Student: The target is a PepSY domain-containing protein from Planctomycetota: MIDVKQASKLAIEYFTTLFENKYSNLTLEEVEVSGDGKYWYITLGYDIDKPFSVTLPLRKTGREYKRFKIDVESGKVLSMQIRKPDQIQNF

The starting design is an 89-residue minibinder: QALRLSPLERRAVDFLLRNADEFFPPSRPVTISDIQRAVRRFVARLPAGAIPARYRSPAGRRRLEAQMFAFMFRYLRRNARRRYRFSLD

Modelled complex:
């Protein structure tokens, strides 16, 4: 069974493997556990550094969020989903 | 906004207000380990009658710690984030 520290590490490792160096300011945004205690829900936030769009000369510099569902018993990352800012209760 | 706190959550807030300087010194960012230490101290000091029945088994106690971590993390970020910075361990 994994604790919150292990769950956060697993989410970070899963995220960094997929996004390599294409982000900055990675932070822990939310921690939740399911009512039955079987799943961790970890939300990570990060800044994204994208080049200028050829159609829109505006910078696409913004903050994005991913929510990870992690099995408490196995430590397996079951899913990674976009988490919208209005879904985060800290906003 | 915080008016819908359960009795357990209210105890957790009282604990945080009394003990913040010990667990979250202002000289550095708050880490996961800092909050874990606070949760373990809080749970260890709970009177047995304050622990809901659903948390009293060994698996229940792990769920209690997880729920209290989630609550304390959310409370600190929502209600004290100008005072605390957060970092990953």

How does it sit?

Tutor: Every structure and outcome here is a computed prediction, not a laboratory measurement. The binder's third helix lays Ala66, Phe69 and Phe73 against target strand residues including Leu28, Val31 and Val33, while its Arg74 and Arg77 pair with target Glu32 and Glu29. Its second helix and tail surround target Lys5 with Ile32, Ser33 and Asp89. This is our first baseline.

Student: Suppose the binder has aspartate in place of Arg74. What happens to binding?

Tutor: It is predicted to weaken. The salt bridge to target Glu32 disappears, and aspartate only grazes target Gln89. A short acid probably suits this acidic neighbourhood poorly.

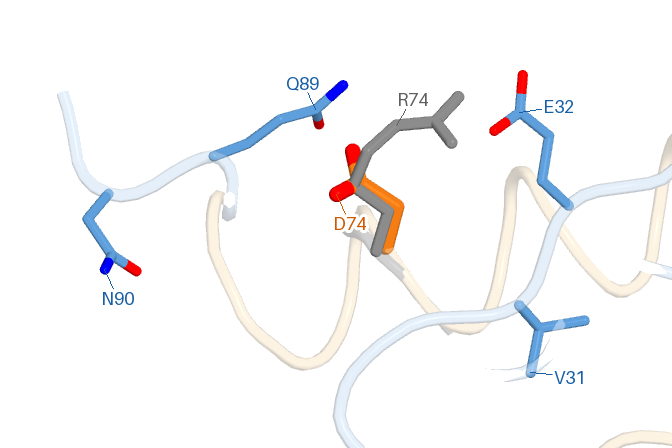
Aspartate in place of Arg74 near target Glu32 and Gln89, with the old side chain gray, the new orange and target residues blue. The close-ups each come from a single predicted structure, whose polar contacts are dashed; some don't hold up in repeat predictions, and the text doesn't count them.

Student: Is a variant with aspartate in place of Ile32 and glutamate in place of Asp89 predicted to bind better?

Tutor: No, far worse, with no reliable placement. Ile32 rested against target Lys5 and Leu28, and Asp89 paired with that lysine. Burying a charge may be costly, but the edits aren't separated.

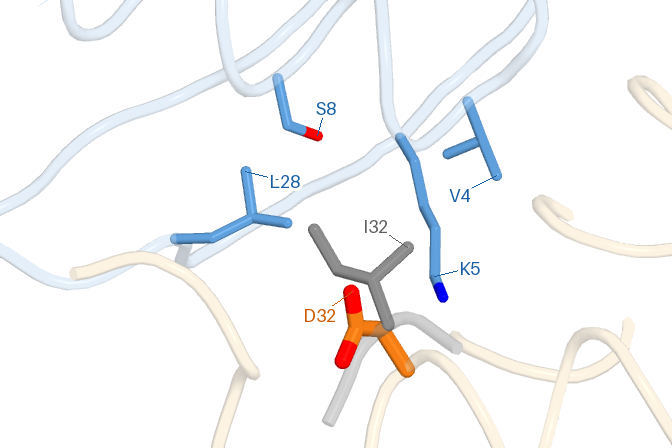
Aspartate in place of Ile32, with target Lys5 and Leu28.

Student: What is your estimate for tryptophan in place of Ile32 and methionine in place of Gln67?

Tutor: Binding weakens greatly, by this estimate. Tryptophan might crowd target Lys5 and Leu28, and methionine alters a contact with target Val33, but the docking is too uncertain to tell.

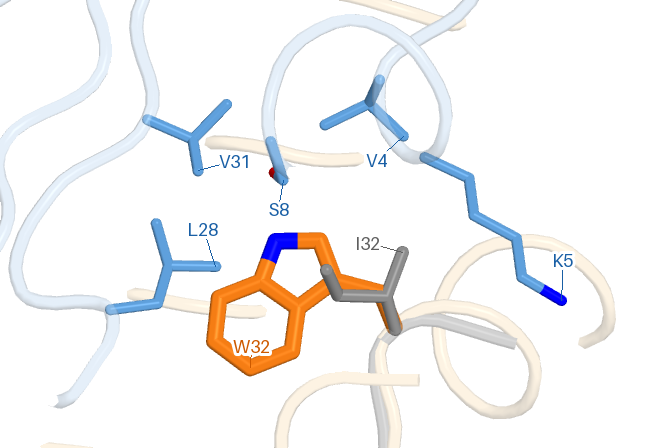
Tryptophan in place of Ile32, overlaid on the earlier pose, with target Lys5 and Leu28.

Student: Would histidine in place of Phe69 and tyrosine in place of Arg74 make a stronger or weaker candidate?

Tutor: Much weaker, by prediction, and no dependable arrangement emerges. The pair removes both a nonpolar ring on target Val4 and Val31 and the charge facing target Glu32; either could matter.

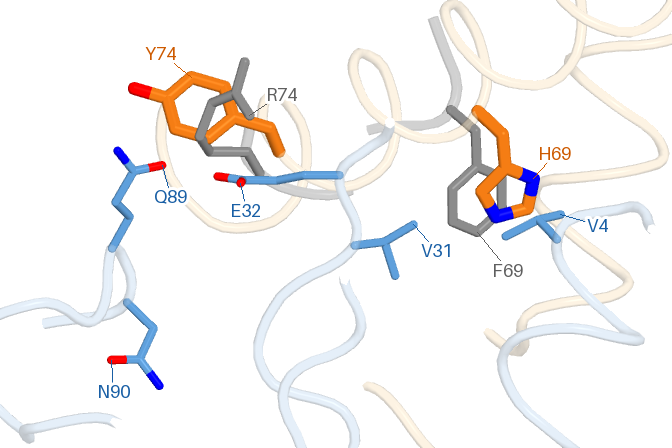
Histidine in place of Phe69 and tyrosine in place of Arg74, with target Val4, Val31 and Glu32.

Student: Is serine in place of Gln1 a help or a hindrance?

Tutor: Neither, as modelled. Neither residue keeps hold of the target. Binder Arg62 slips off target Met1 without evident cost, and the baseline stays.

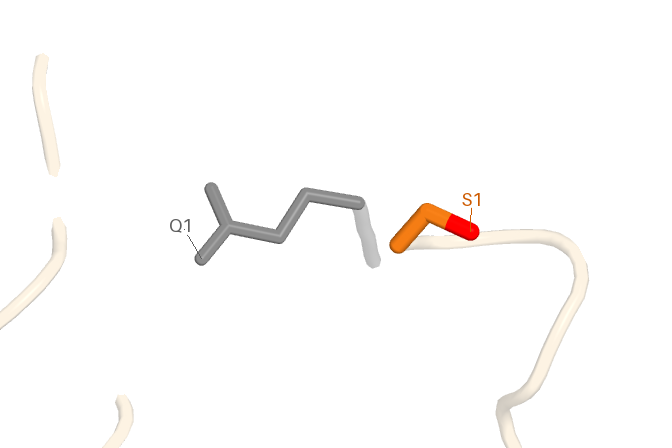
Serine in place of Gln1, with the old binder overlaid on the new pose and no target residue nearby.

Student: Consider leucine in place of Arg63 and arginine in place of Gln67. Do they raise or lower binding?

Tutor: They raise predicted binding, and both enter the baseline. Position 63 moves from target Gly37 to Val33, a plausible hydrophobic match for leucine. Position 67, formerly against that valine, now just skims it and target Ser34 and Gly35. This round can't divide the credit.

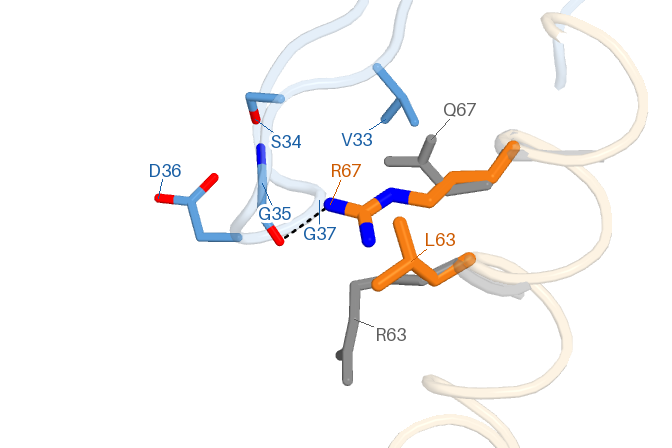
Leucine in place of Arg63 and arginine in place of Gln67, with target Val33 through Gly37.

Student: What happens with asparagine in place of Phe73 and phenylalanine in place of Arg77?

Tutor: Binding is expected to weaken sharply. Phe73 covered target Leu28, Glu29 and Glu30; asparagine offers a hydrogen bond to Glu29's backbone instead. Phe77 still touches that glutamate but cannot supply arginine's salt bridge or backbone hydrogen bonds.

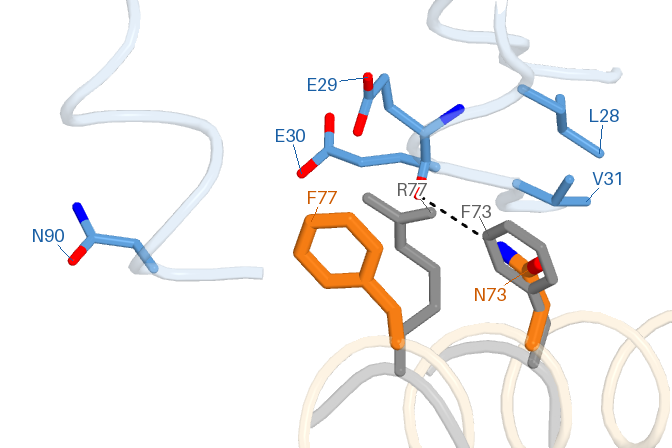
Asparagine in place of Phe73 and phenylalanine in place of Arg77, with target Leu28 through Val31.

Student: Is isoleucine in place of Phe73 predicted to be better?

Tutor: No, far worse. It scarcely reaches target Leu28 and Glu29, and binder Arg77 loses its hydrogen bond to Leu28's backbone. Hydrophobicity alone seems insufficient without the ring's reach.

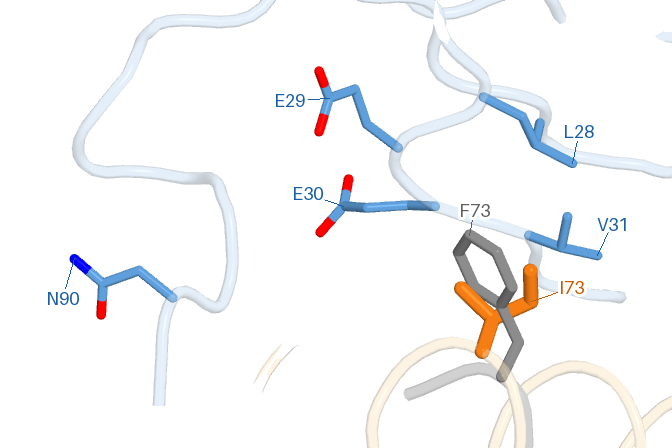
Isoleucine in place of Phe73, with target Leu28 through Val31.

Student: Does valine in place of Ile32 strengthen, weaken or preserve binding?

Tutor: Preserves it, by this estimate. Valine keeps target Lys5 but loses Leu28, so a small nonpolar trim appears tolerable. The baseline retains isoleucine.

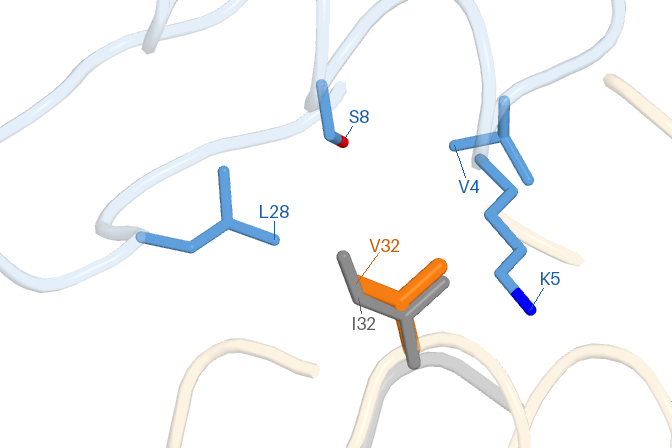
Valine in place of Ile32, with target Lys5 and Leu28.

Student: Would lysine in place of Leu63 be stronger or weaker?

Tutor: Far weaker, the prediction suggests. Packing on target Val33 gives way to a hydrogen bond with target Gly35's backbone. Elsewhere, binder Phe71 gains target Phe91, while binder Arg62 loses target Met1. Leucine's nonpolar contact seems the more valuable.

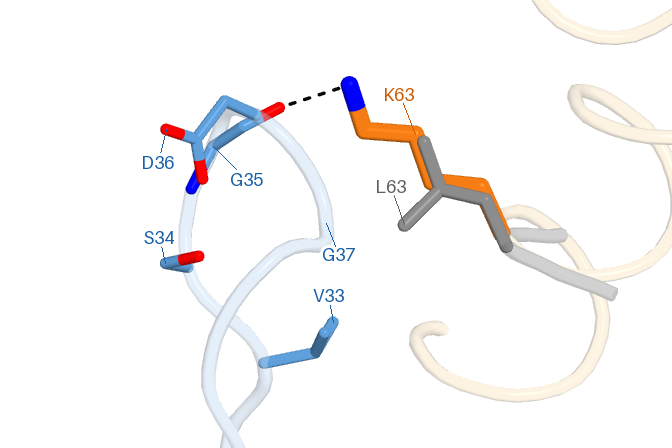
Lysine in place of Leu63, with target Val33 and Gly35.

Student: What is your verdict on phenylalanine in place of Arg62?

Tutor: A predicted help, and it joins the baseline. Arginine lay against target Met1 alone; the ring also reaches target Ile2, Trp40 and Val72, apparently filling a hydrophobic pocket.

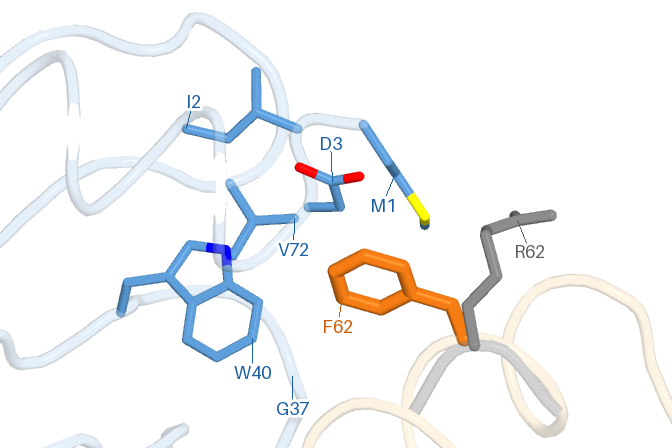
Phenylalanine in place of Arg62, with target Met1, Ile2, Trp40 and Val72.

Student: Consider leucine in place of Phe62 and isoleucine in place of Phe73. How does binding respond?

Tutor: It falls steeply, as computed. Leucine keeps only target Met1 and Trp40, and isoleucine trades target Glu29 and Glu30 for Val31. Binder Asp89's salt bridge also goes. Isoleucine already hurt alone, so leucine's share is unclear.

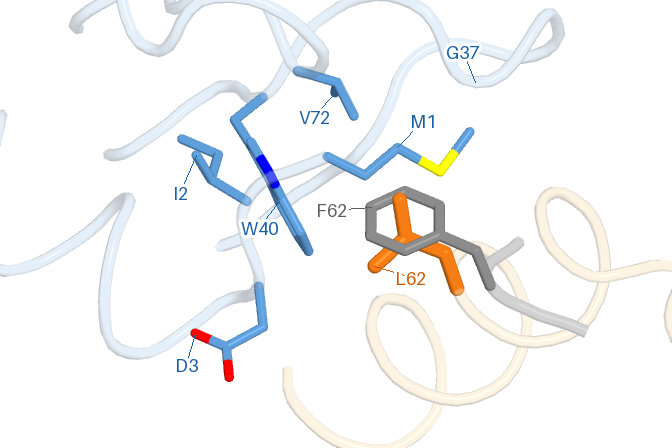
Leucine in place of Phe62, with target Met1, Ile2, Trp40 and Val72.

Student: Suppose we have tryptophan in place of both Ile32 and Ala59. What happens?

Tutor: Predicted binding weakens greatly. Trp32 adds target Val4 and a hydrogen bond to target Ser8. Trp59 rests on target Met1 and Gly37, where alanine hardly reached. Binder Leu88 loses target Leu26, but these contacts, mostly gains, don't explain the drop.

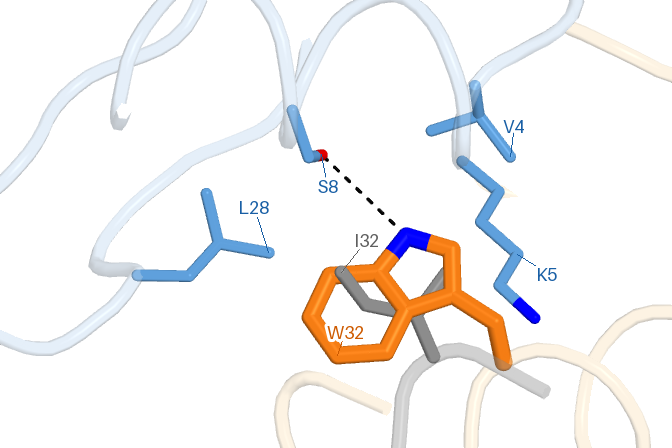
Tryptophan in place of Ile32, with target Val4, Lys5, Ser8 and Leu28.

Student: Is serine in place of Phe62, with glutamate in place of Asp89, better?

Tutor: No, predicted worse. Serine retains only target Met1 from the pocket, and glutamate, despite its charge, loses the bridge to target Lys5. New contacts from binder Arg67 and Phe73 apparently don't compensate.

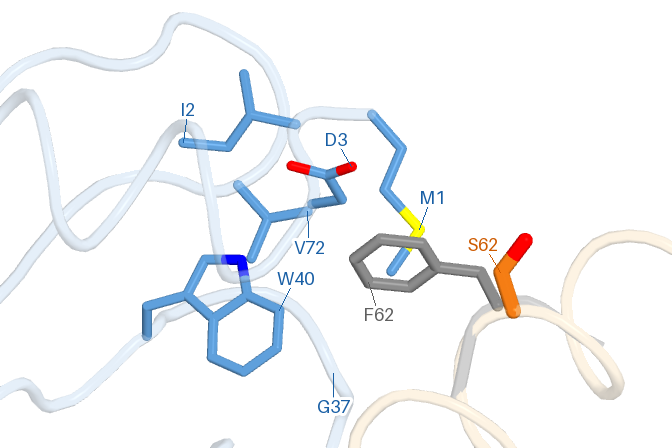
Serine in place of Phe62, with target Met1, Ile2, Trp40 and Val72.

Student: What is your estimate for tryptophan in place of Phe73?

Tutor: It weakens modelled binding. Tryptophan touches target Leu28 and hydrogen-bonds to its backbone, but leaves target Glu29 and Glu30, while binder Arg74 loses its salt bridge. The larger ring probably fits this strand less well.

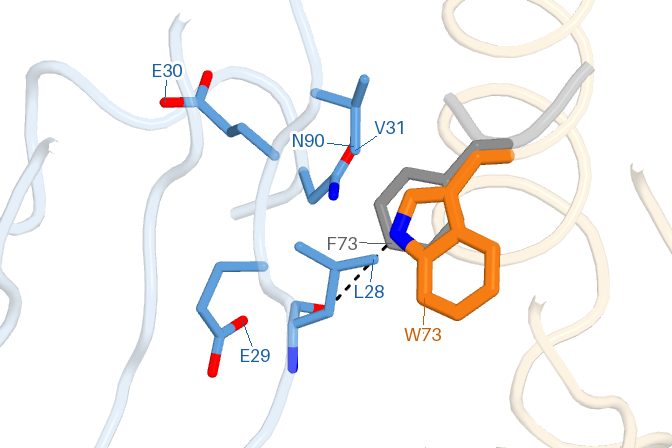
Tryptophan in place of Phe73, with target Leu28 through Val31.

Student: Would alanine in place of Ile32 and leucine in place of Phe69 be stronger or weaker?

Tutor: Much weaker, by prediction. Alanine touches target Val4 instead of Lys5 and Leu28, while leucine keeps target Val4 and Val31. Binder Ser33 and Asp89 lose their bonds to Lys5, and binder Leu63 leaves target Val33. Shrinking both side chains may shift the binder.

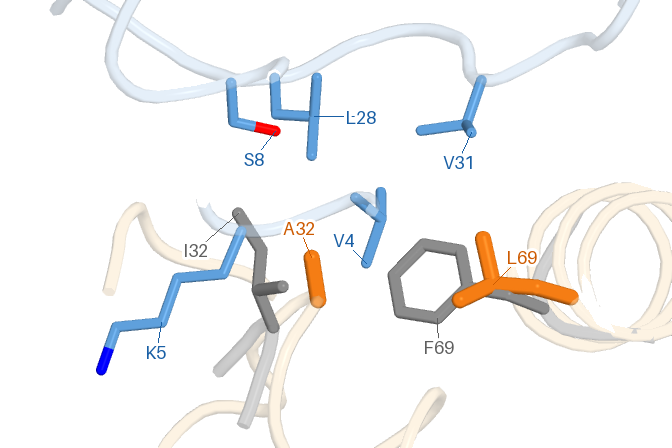
Alanine in place of Ile32 and leucine in place of Phe69, with target Val4, Lys5, Leu28 and Val31.

Student: Do valine in place of Phe62 and threonine in place of Leu63 help or hinder?

Tutor: They are a large predicted hindrance. Valine reaches only target Met1, and threonine merely brushes target Val33 and the adjoining loop. Both look too short to maintain the hydrophobic packing.

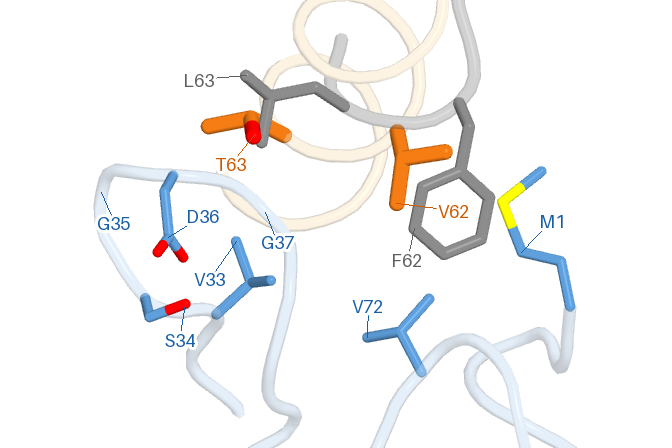
Valine in place of Phe62 and threonine in place of Leu63, with target Met1, Val33 and Val72.

Student: Consider glycine in place of Asn79. Does it raise, lower or preserve binding?

Tutor: It raises predicted binding and is kept. Asparagine had no lasting contact, and glycine only grazes target Phe91. However, binder Arg78 gains a salt bridge and backbone hydrogen bond with target Glu29, and binder Phe73 regains target Val31. Glycine may let the helix end adjust.

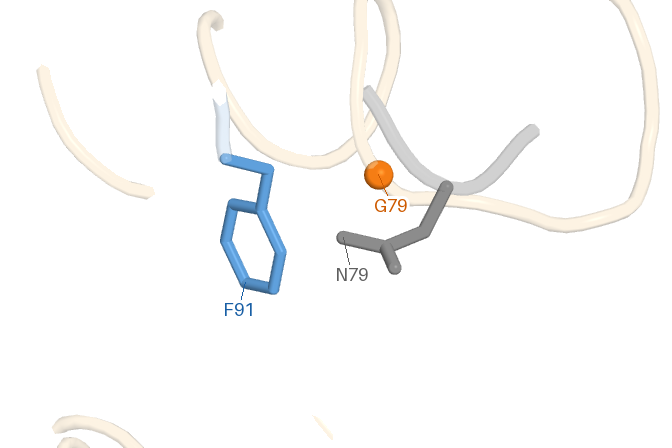
Glycine in place of Asn79, with target Phe91.

Student: Which design comes out best?

Tutor: The one carrying Phe62, Leu63, Arg67 and Gly79, predicted to be far better than the start, with a confidently modelled interface: QALRLSPLERRAVDFLLRNADEFFPPSRPVTISDIQRAVRRFVARLPAGAIPARYRSPAGRFLLEARMFAFMFRYLRRGARRRYRFSLD

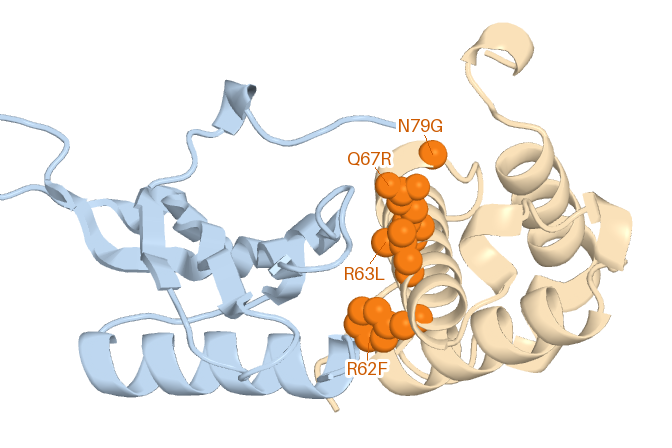
The final complex, with the target pale blue, the binder pale orange and changed side chains as orange spheres.

Student: What does this target want from a binder?

Tutor: The predictions favor a fitted hydrophobic face: phenylalanine at 62 for the pocket at target Trp40, leucine at 63 on target Val33, and phenylalanine at 73 along target Leu28 to Val31. Isoleucine or valine suits position 32. Around these, they favor binder arginines at 74, 77 and 78 facing target Glu32 and Glu29, with glycine at 79. Binder Phe69 and Asp89 look worth keeping, though they, like Arg77, change only in paired edits.

They disfavor an acid at 74, lysine at 63, and isoleucine or tryptophan at 73. Paired edits also caution against shrinking 62 or making 32 charged, tiny or bulky. Matching shape and charge appears to count for more than adding contacts.